The target is the ATP-dependent Clp protease adapter protein ClpS from Prevotellaceae.

Target sequence: MAQGQTAVKERQDLEIKKPKRYQVLLHNDDVTPMEFVVDILYTCFFKAAEESNAIMLKAHREGKASVGIYSYDVAKSKVEKARRKIDKAKYPLEFTIEPV

Starting nanobody, numbered sequentially along the chain: EVQLVESGGGLVQPGGSLRLSCAASGGTLSDYTLGWFRQAPGKEREFVAAIKWSDGSTAYADSVKGRFTISADNSKNTAYLQMNSLKPEDTAVYYCAKARSFQILDWGQGTLVTVSS

In silico complex, binder last:
């Protein structure tokens, strides 16, 4: 009556996956003052003035520029900090997160 | 050099509409972004909307999304701000600005918008 084999033994191995990487992109808007952008890049993303200028120039030329590569949780935390400062200052500056 | 002249401001009731114009003279806008800012009495100047002349891409402040529309007419070298569903909090002097590479290069003289019953 009953089947003698009720289940195939399957080991569901938990594979250790490499952490997914995400880049944070600064989007060009031309209107946000350079000094404010430099402050955001320094305080939220730890970019010195020379690197901040290079990021802004690339964003101007190409529409967007990578600010850095992080795990999702770190990227989200940094972008949320930046957005709070941007929203208080009421500038259109945008940062986005996308997979690498 | 390009000069900016705003027009179209006035008194309007809540829920009403206005269209602001920013006419540029003395050159082309092809390498610039043209933006609208506003300043209410006792407050700091704040961003409203911008349009990049070369590709027509736009940006809006959260407080005006869905109510305001920025557009450009290249043949008239003019940008427009269509302001719908106006609220008393939209009362301000509206300034047109020419910008490039995260820098405001010039400001218009401003046009007053008053939203009141």
């Amino acid at each position: 009556m009953a089947q003698g084999q009720t289940a195939v033994k399957e080991r569901q191995d938990l594979e250790i996956k490499k952490p997914k990487r995400y880049q944070v992109l600064l989007h060009n808007d031309d209107v946000t003052p350079m000094e404010f952008v430099v402050d955001i890049l320094y305080t939220c993303f730890f970019k010195a003035a020379e690197e901040s200028n290079a990021i802004m120039l690339k964003a101007h030329r190409e529409g967007k520029a990578s600010v850095g590569i992080y795990s999702y949780d770190v990227a989200k935390s940094k972008v949320e900090k930046a957005r709070r400062k941007i929203d208080k200052a009421k500038y259109p500056l945008e940062f986005t997160i996308e997979p690498v | 050099e390009v000069q900016l002249v705003e027009s179209g401001g006035g008194l309007v009731q809540p829920g009403g509409s206005l269209r602001l114009s920013c006419a540029a003279s003395g050159g082309t806008l092809s390498d610039y972004t043209l933006g609208w800012f506003r300043q209410a009495p006792g407050k700091e100047r704040e961003f409203v909307a911008a349009i990049k002349w070369s590709d027509g891409s736009t940006a809006y402040a959260d407080s005006v999304k869905g109510r305001f529309t920025i557009s450009a007419d290249n043949s008239k070298n003019t940008a427009y701000l269509q302001m719908n569903s106006l609220k008393p909090e939209d009362t301000a002097v509206y300034y047109c600005a020419k910008a490039r590479s995260f820098q405001i290069l010039d400001w218009g003289q401003g046009t007053l918008v008053t939203v009141s019953s």

All the structures and binding outcomes here were predicted by computer, and none was measured.

Round 1 made two changes in the nanobody's CDR3, Arg100Tyr and Phe102Asp, and the predicted effect was strongly negative. Phe102 had nestled among the target's Asn28, Thr32, Met34, Val37 and Met56, while Arg100 lay against target His60. The variant could not be placed on ClpS with any confidence. Putting a carboxylate into a largely hydrophobic pocket is the likelier cause, although the two changes were not separated. The starting design remained the incumbent.

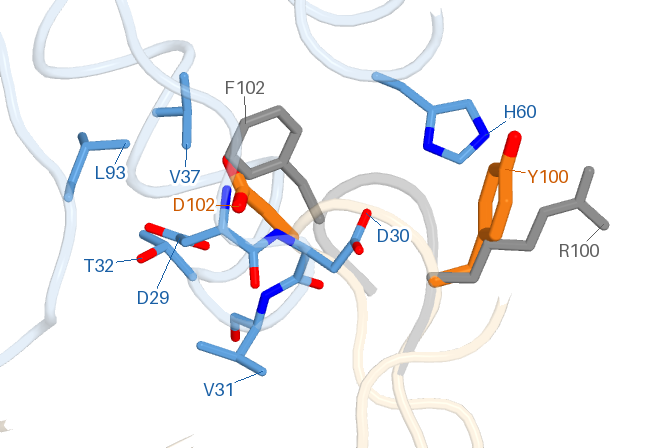
Phe102Asp and Arg100Tyr laid onto the earlier pose, with old side chains in gray, new ones in orange and target residues, including Thr32, Val37 and His60, in blue. Only one of the repeated predictions is pictured each time, with dashes for its possible hydrogen bonds; only those that persist from model to model count as bonds in the text.

Round 2 combined Lys52His in CDR2 with Ser101Thr and Ile104Tyr in CDR3, a set predicted to diminish binding sharply. In the incumbent, Lys52 only grazed the target, Ser101 hydrogen bonded to the target's Asp30 and His60, and Ile104 rested on its Val31. No reliable pose emerged. A branch at 101 or a bulky ring at 104 may have crowded the loop, but neither can be singled out.

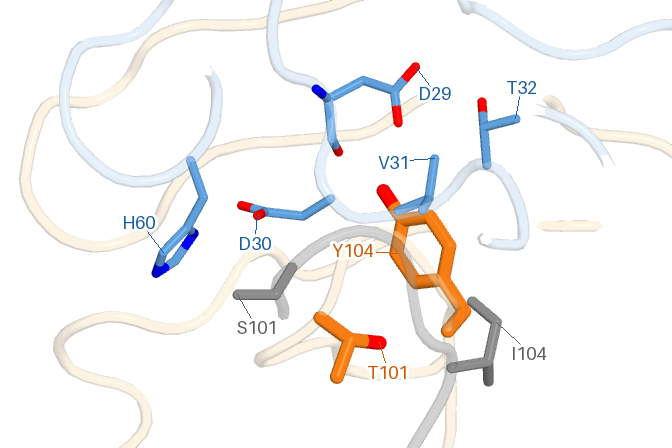
Ser101Thr and Ile104Tyr superimposed on the earlier pose, near target Asp30, Val31 and His60.

In round 3, Lys52Arg with Ser101Asn was predicted to boost binding. Where the lysine had hardly engaged, Arg52 formed a salt bridge with target Asp30 and a hydrogen bond to the backbone of target Asn28. Asn101 lacked the serine's hydrogen bond to target His60, but still leaned on that ring and kept the backbone bond to Asp30. Arginine's broad guanidinium group can reach two acceptors at once, which plausibly helped, though the gain belongs to the pair. Both changes were carried forward.

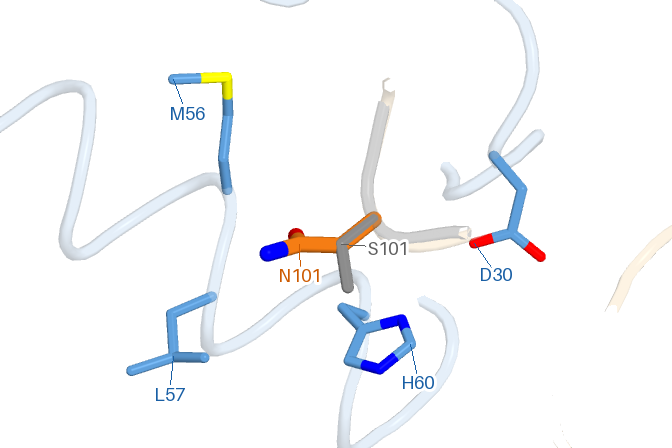
Ser101Asn beside target Asp30, Met56, Leu57 and His60.

Round 4 tried Arg52Tyr alone, with a negative predicted effect. The salt bridge to target Asp30 and the bond to target Asn28 both disappeared, leaving a tyrosine that just brushed Asp30. A neutral ring cannot complement that acidic side chain as arginine does, which probably explains the decline. The incumbent kept Arg52.

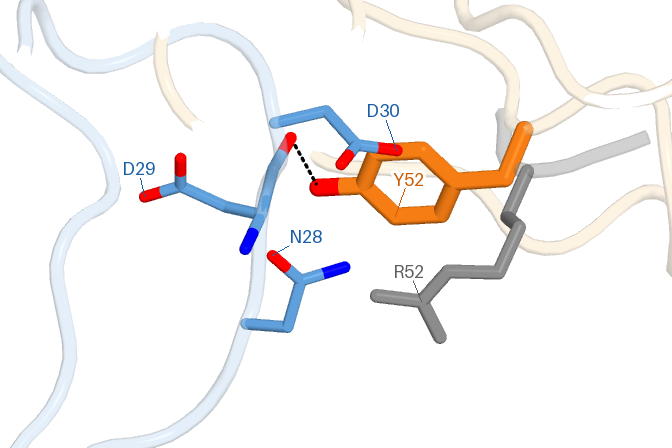
Arg52Tyr facing target Asn28, Asp29 and Asp30.

Ala50Ser, Arg100Thr and Ile104Met made up round 5, and together they were predicted to diminish binding greatly. Position 50 in CDR2 only skimmed target Val31 before and after, and Met104 packed on Val31 as the isoleucine had. The short Thr100 lost most of the contact with target His60. Nearby, binder Ala99 came off target Asp30, while binder Phe102 and Gln103 gained packing on Asp30 and Met34, respectively. Uncovering His60 may have mattered, but these modest shifts do not fully explain so large a drop.

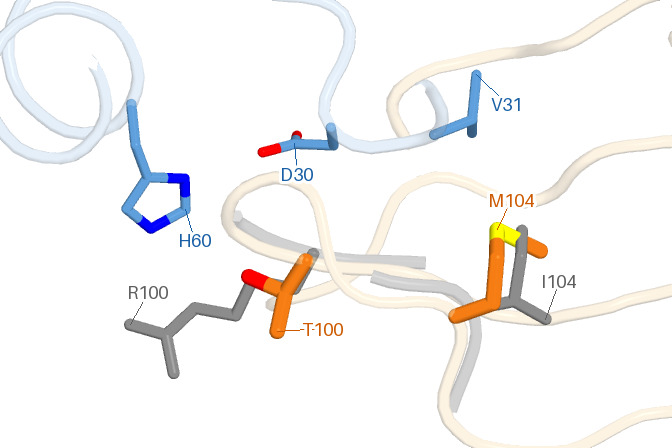
Arg100Thr and Ile104Met with target Asp30, Val31 and His60.

For round 6 the only change was Phe102Leu, and its predicted effect was severely negative. The phenylalanine had occupied the pocket lined by target Met34, Val37 and Met56, with its main chain hydrogen bonded to those of Asp30 and Met34. With leucine there was no convincing complex. Hydrophobicity alone seems insufficient here, and the pocket probably needs the reach and flat face of an aromatic ring.

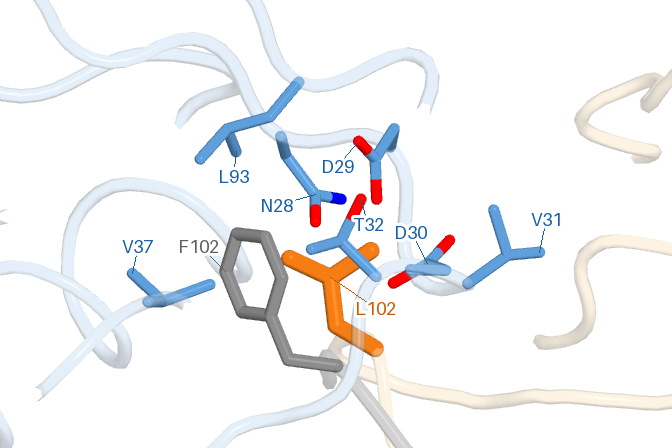
Phe102Leu laid onto the earlier pose, among target Asn28, Thr32, Val37 and Leu93.

Round 7 altered three consecutive CDR3 residues through Asn101Arg, Phe102Tyr and Gln103Asn. This was predicted to diminish binding by a wide margin. All three original residues had made backbone hydrogen bonds to target Asp30, and the variant's placement was too uncertain to say which survived. An added hydroxyl in the hydrophobic pocket is one possible cause, but either neighbor could have contributed.

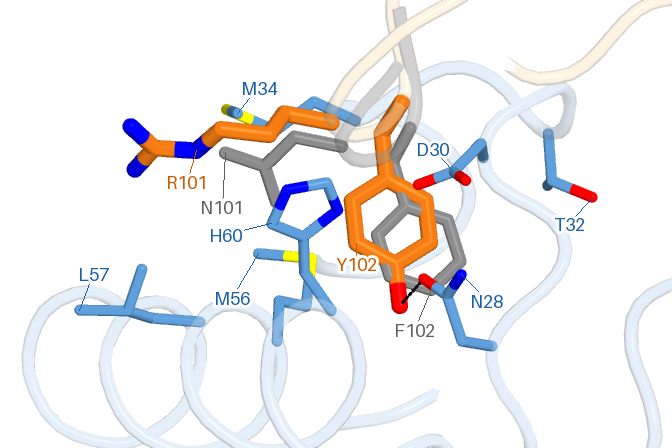
Phe102Tyr and Asn101Arg with target Asp30, Met34, Met56 and His60.

Round 8 introduced Asn101Leu, and the predicted effect was positive. Leucine preserved the backbone hydrogen bond to target Asp30 and the packing on target His60, then added contact with Leu57 on the same target helix. A nonpolar side chain appears to suit this patch better than an amide, which is costly to pull out of water without a bonding partner. Leu101 joined Arg52 in the new incumbent.

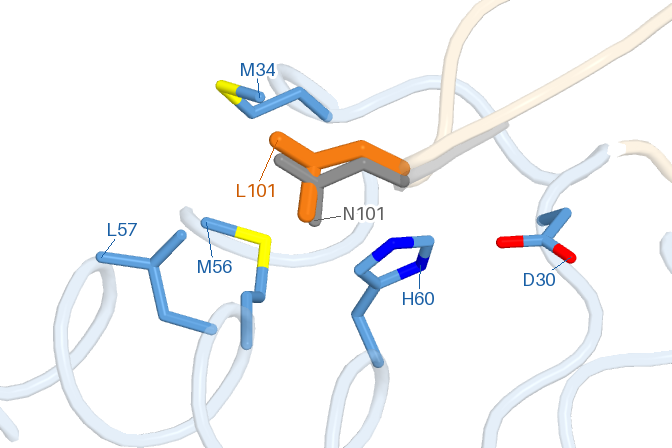
Asn101Leu next to target Asp30, Leu57 and His60.

Gln103Pro, in round 9, was predicted to diminish binding drastically. The glutamine's contact had been a main-chain hydrogen bond with the backbone of target Asp30, and the proline variant had no dependable pose. Proline lacks an amide hydrogen and restricts backbone angles, so it probably disrupted that pairing. A position can be sensitive even when its side chain does little at the interface.

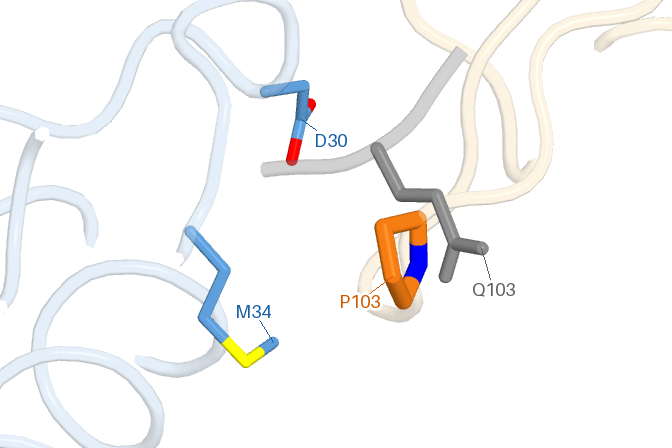
Gln103Pro overlaid on the earlier pose, with target Asp30 and Met34.

Round 10 paired Arg100His with Phe102Met, for a strongly negative predicted effect. Arg100 had covered target His60 and Phe102 had filled the pocket, but the new design found no trustworthy fit. Flexible methionine may be a poor substitute for a rigid ring, in line with the leucine result, although the histidine could share the blame.

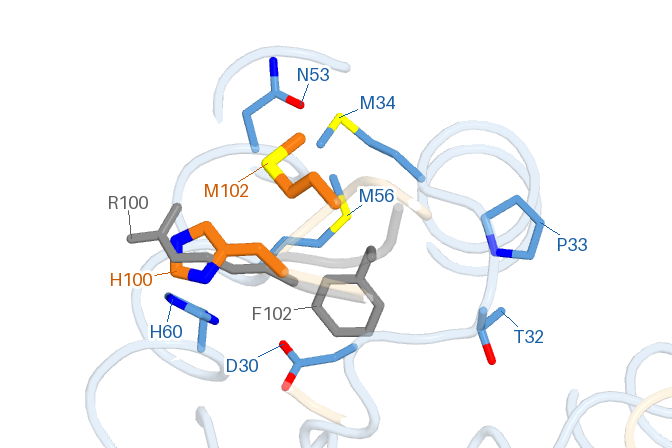
Phe102Met and Arg100His placed on the earlier pose, near target Met34, Met56 and His60.

Round 11 moved to CDR1 with Thr33His, which was predicted to diminish binding steeply. The binder's threonine had both packed against target Asp30 and hydrogen bonded to it. Histidine can also donate a hydrogen bond, yet the complex could no longer be modelled confidently. Its ring may simply be too large for a spot where CDR3 also converges on Asp30.

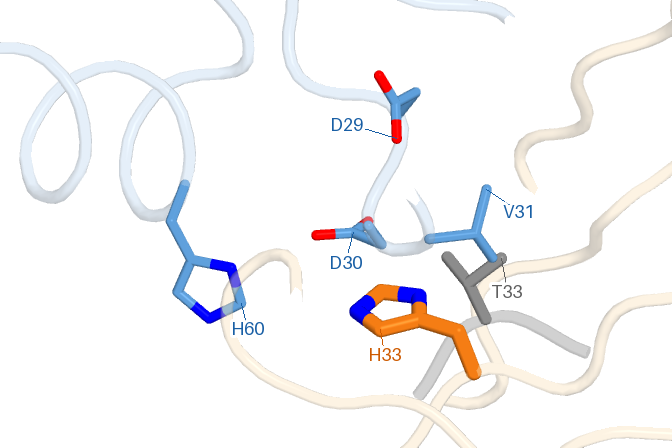
Thr33His with target Asp29, Asp30, Val31 and His60.

The change in round 12 was Ile104Thr, and the predicted effect was heavily negative. Isoleucine had made a hydrophobic contact with target Val31, whereas the threonine variant had no well-defined pose. Both residues are beta-branched, so the loss of nonpolar bulk and the added hydroxyl are the likely problems. The round 8 design remained the incumbent.

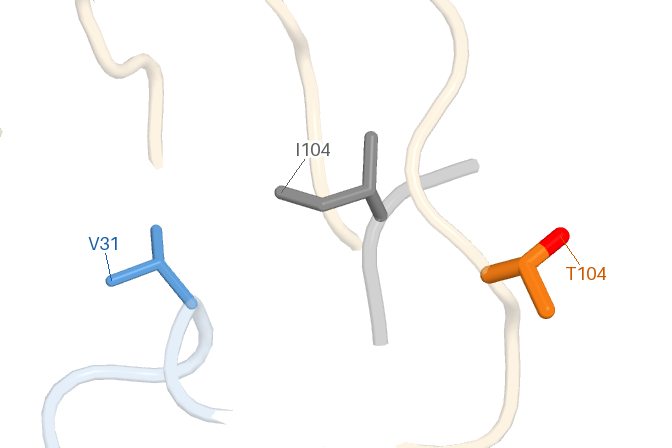
Ile104Thr laid onto the earlier pose beside target Val31.

Round 13 brought Arg52Lys, Ala59Leu and Arg100Tyr, a combination predicted to boost binding. Returning to lysine gave up the hydrogen bond to the target's Asn28 backbone. Elsewhere in CDR2, Leu59 settled against target Asp29 and Pro92, where alanine had scarcely reached Pro92. Tyr100 kept the packing on target His60 and added a hydrogen bond to it. The binder's framework gained packing too, with Phe37 on target Val31 and Glu46 on target Lys90.

These additions presumably outweighed the lost bond, though no single change can take the credit. Tyr100's presence here also supports the suspicion that Asp102 was the trouble in round 1. All three changes went into the incumbent.

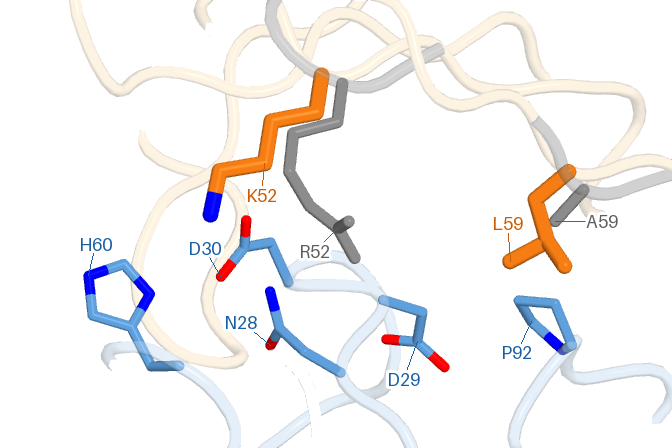
Arg52Lys and Ala59Leu with target Asn28, Asp29, His60 and Pro92.

Round 14 tested Thr33Lys, Ala50Met and Phe102Ser, and the predicted effect was very negative. The set removed the threonine bonded to target Asp30, enlarged a residue at the edge of target Val31 and left only a small polar group for the hydrophobic pocket. No credible pose resulted. Losing the ring could have been enough, but the other two changes may have added crowding.

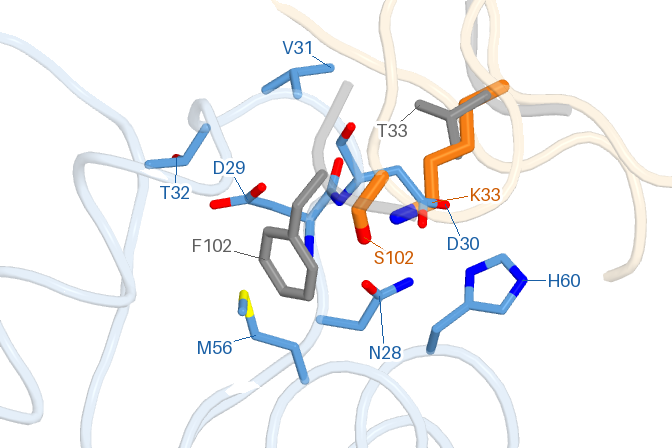
Phe102Ser and Thr33Lys superimposed on the earlier pose, with target Asp30, Thr32 and Met56.

In round 15, Phe102Asn and Ile104Ala were predicted to diminish binding severely. The original side chains had covered two neighboring nonpolar surfaces on the target, the pocket by Met34 and the side of Val31. Without them, the nanobody's position on ClpS was unresolved. That agrees with the earlier single changes, in which shrinking either residue was costly.

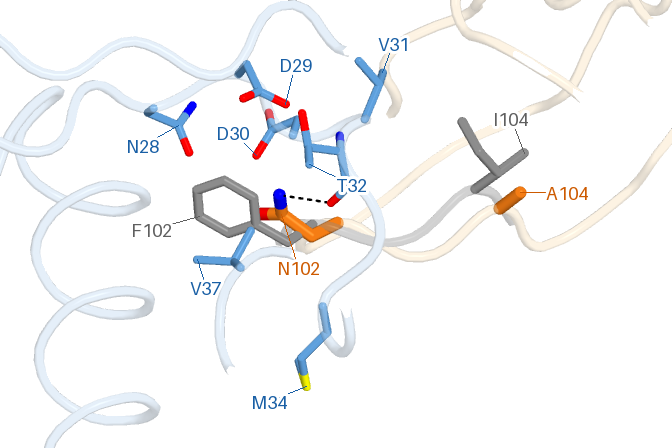
Phe102Asn and Ile104Ala near target Val31, Thr32, Met34 and Val37.

Round 16 made the single change Phe102Trp, and the predicted effect was roughly neutral. Tryptophan retained the pocket contacts and backbone pairing, extended its packing to target Leu26, Asp29, Asp30 and Leu93, and added hydrogen bonds involving target Asp30 and the Met56 backbone. Meanwhile, binder Thr33 lost its hold on Asp30, and binder Leu101 came off target Leu57. The larger ring seems to have filled the pocket at its neighbors' expense. The incumbent kept Phe102.

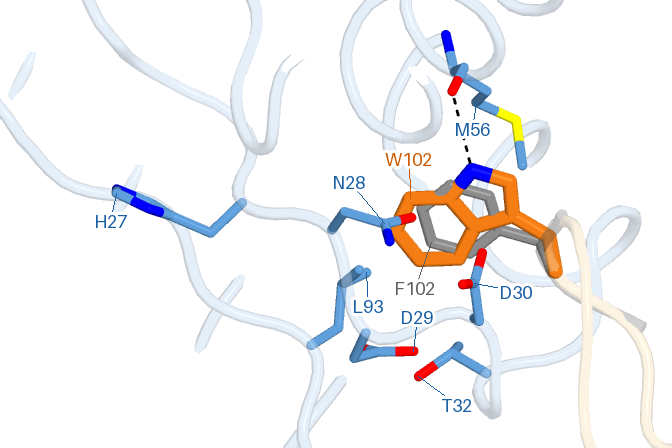
Phe102Trp among target Asn28, Asp30, Met56 and Leu93.

Leu101Ser, in round 17, restored the starting residue at that position and was predicted to diminish binding. Serine maintained the backbone bond to target Asp30 and still touched target His60, but it no longer reached Leu57. This mirrors round 8 and strengthens the inference that nonpolar contact with the target helix is what makes Leu101 useful.

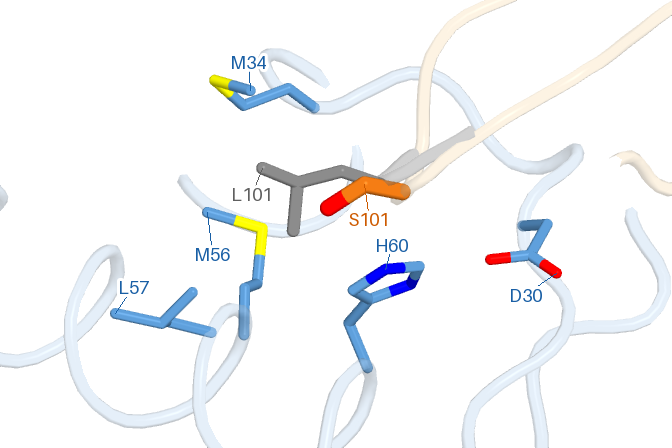
Leu101Ser beside target Asp30, Leu57 and His60.

Round 18 combined Tyr100Leu, Leu101Asn and Phe102Tyr, with a large negative predicted effect. Tyr102 sat in the pocket and hydrogen bonded to target Asn28, so the extra hydroxyl could be accommodated. Around it, however, Leu100 lost the hydrogen bond and most of the packing with target His60, Asn101 lost target Leu57, and binder Ile104 slipped off target Val31. These losses could account for the result, and tyrosine's own share is unknown.

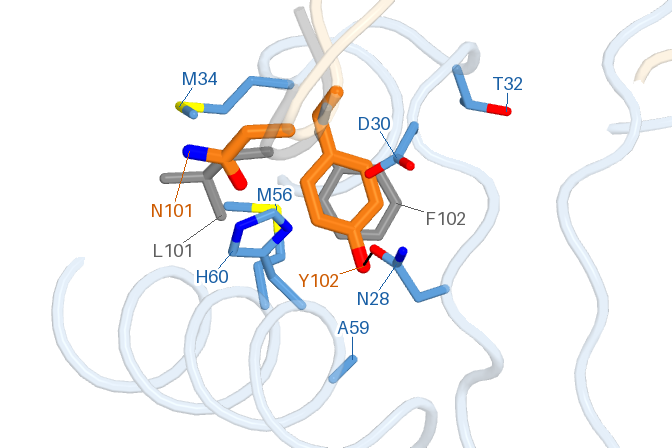
Phe102Tyr and Leu101Asn with target Asn28, Met34, Met56 and His60.

Round 19 tried Leu59Phe with Tyr100Asn, and the pair was predicted to diminish binding greatly. Phe59 gave up leucine's packing on target Asp29 and Pro92 for glancing contact with Asp30, Val31 and Thr32. Asn100 made no consistent contact, whereas tyrosine had engaged target His60, and binder Phe37 lost target Val31. Poorer fit at both positions is a reasonable explanation, and neither change was kept.

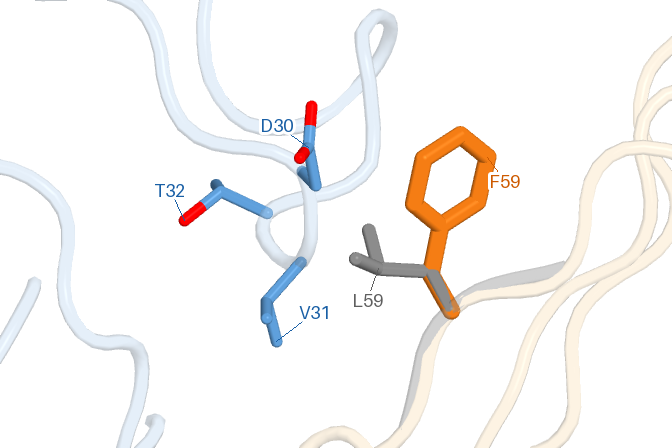
Leu59Phe near target Asp30, Val31 and Thr32, with the old binder laid onto the new pose.

The best design overall came from round 13. It differed from the start by Ala59Leu, Arg100Tyr and Ser101Leu, had a confidently modelled interface, and was predicted to bind far better.

Final sequence: EVQLVESGGGLVQPGGSLRLSCAASGGTLSDYTLGWFRQAPGKEREFVAAIKWSDGSTLYADSVKGRFTISADNSKNTAYLQMNSLKPEDTAVYYCAKAYLFQILDWGQGTLVTVSS

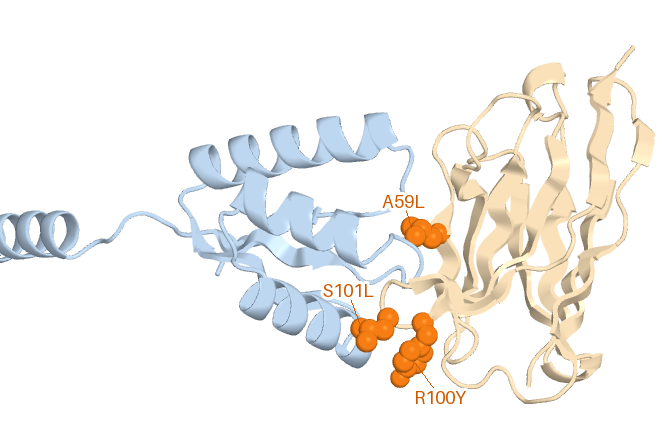
The whole final complex, with ClpS in pale blue, the nanobody in pale orange and the side chains that differ from the start as orange spheres.

For this target, the predictions favored an aromatic anchor at binder position 102, seated among target Asn28, Thr32, Met34, Val37 and Met56. Phenylalanine served well and tryptophan about equally. Leucine fared badly on its own, as did every combination carrying another residue there. The backbone of binder residues 101 to 103 held that anchor through hydrogen bonds to target Asp30 and Met34, with the small binder Thr33 also engaging Asp30.

Around this core, the predictions favored leucine at 101 against target Leu57 and His60, and isoleucine at 104 against target Val31. Tyrosine at 100, on target His60, and leucine at 59, on target Asp29 and Pro92, were favored as part of one set. The binder's framework also took part, with Phe37 and Phe47 on target Val31 and Glu46 in a salt bridge with target Lys90. Position 52 was lysine or arginine in every incumbent.

The things to avoid, on these predictions, are small or nonaromatic residues at 102, proline at 103, a bulky ring at 33, tyrosine at 52, and short polar side chains at 101 or 104.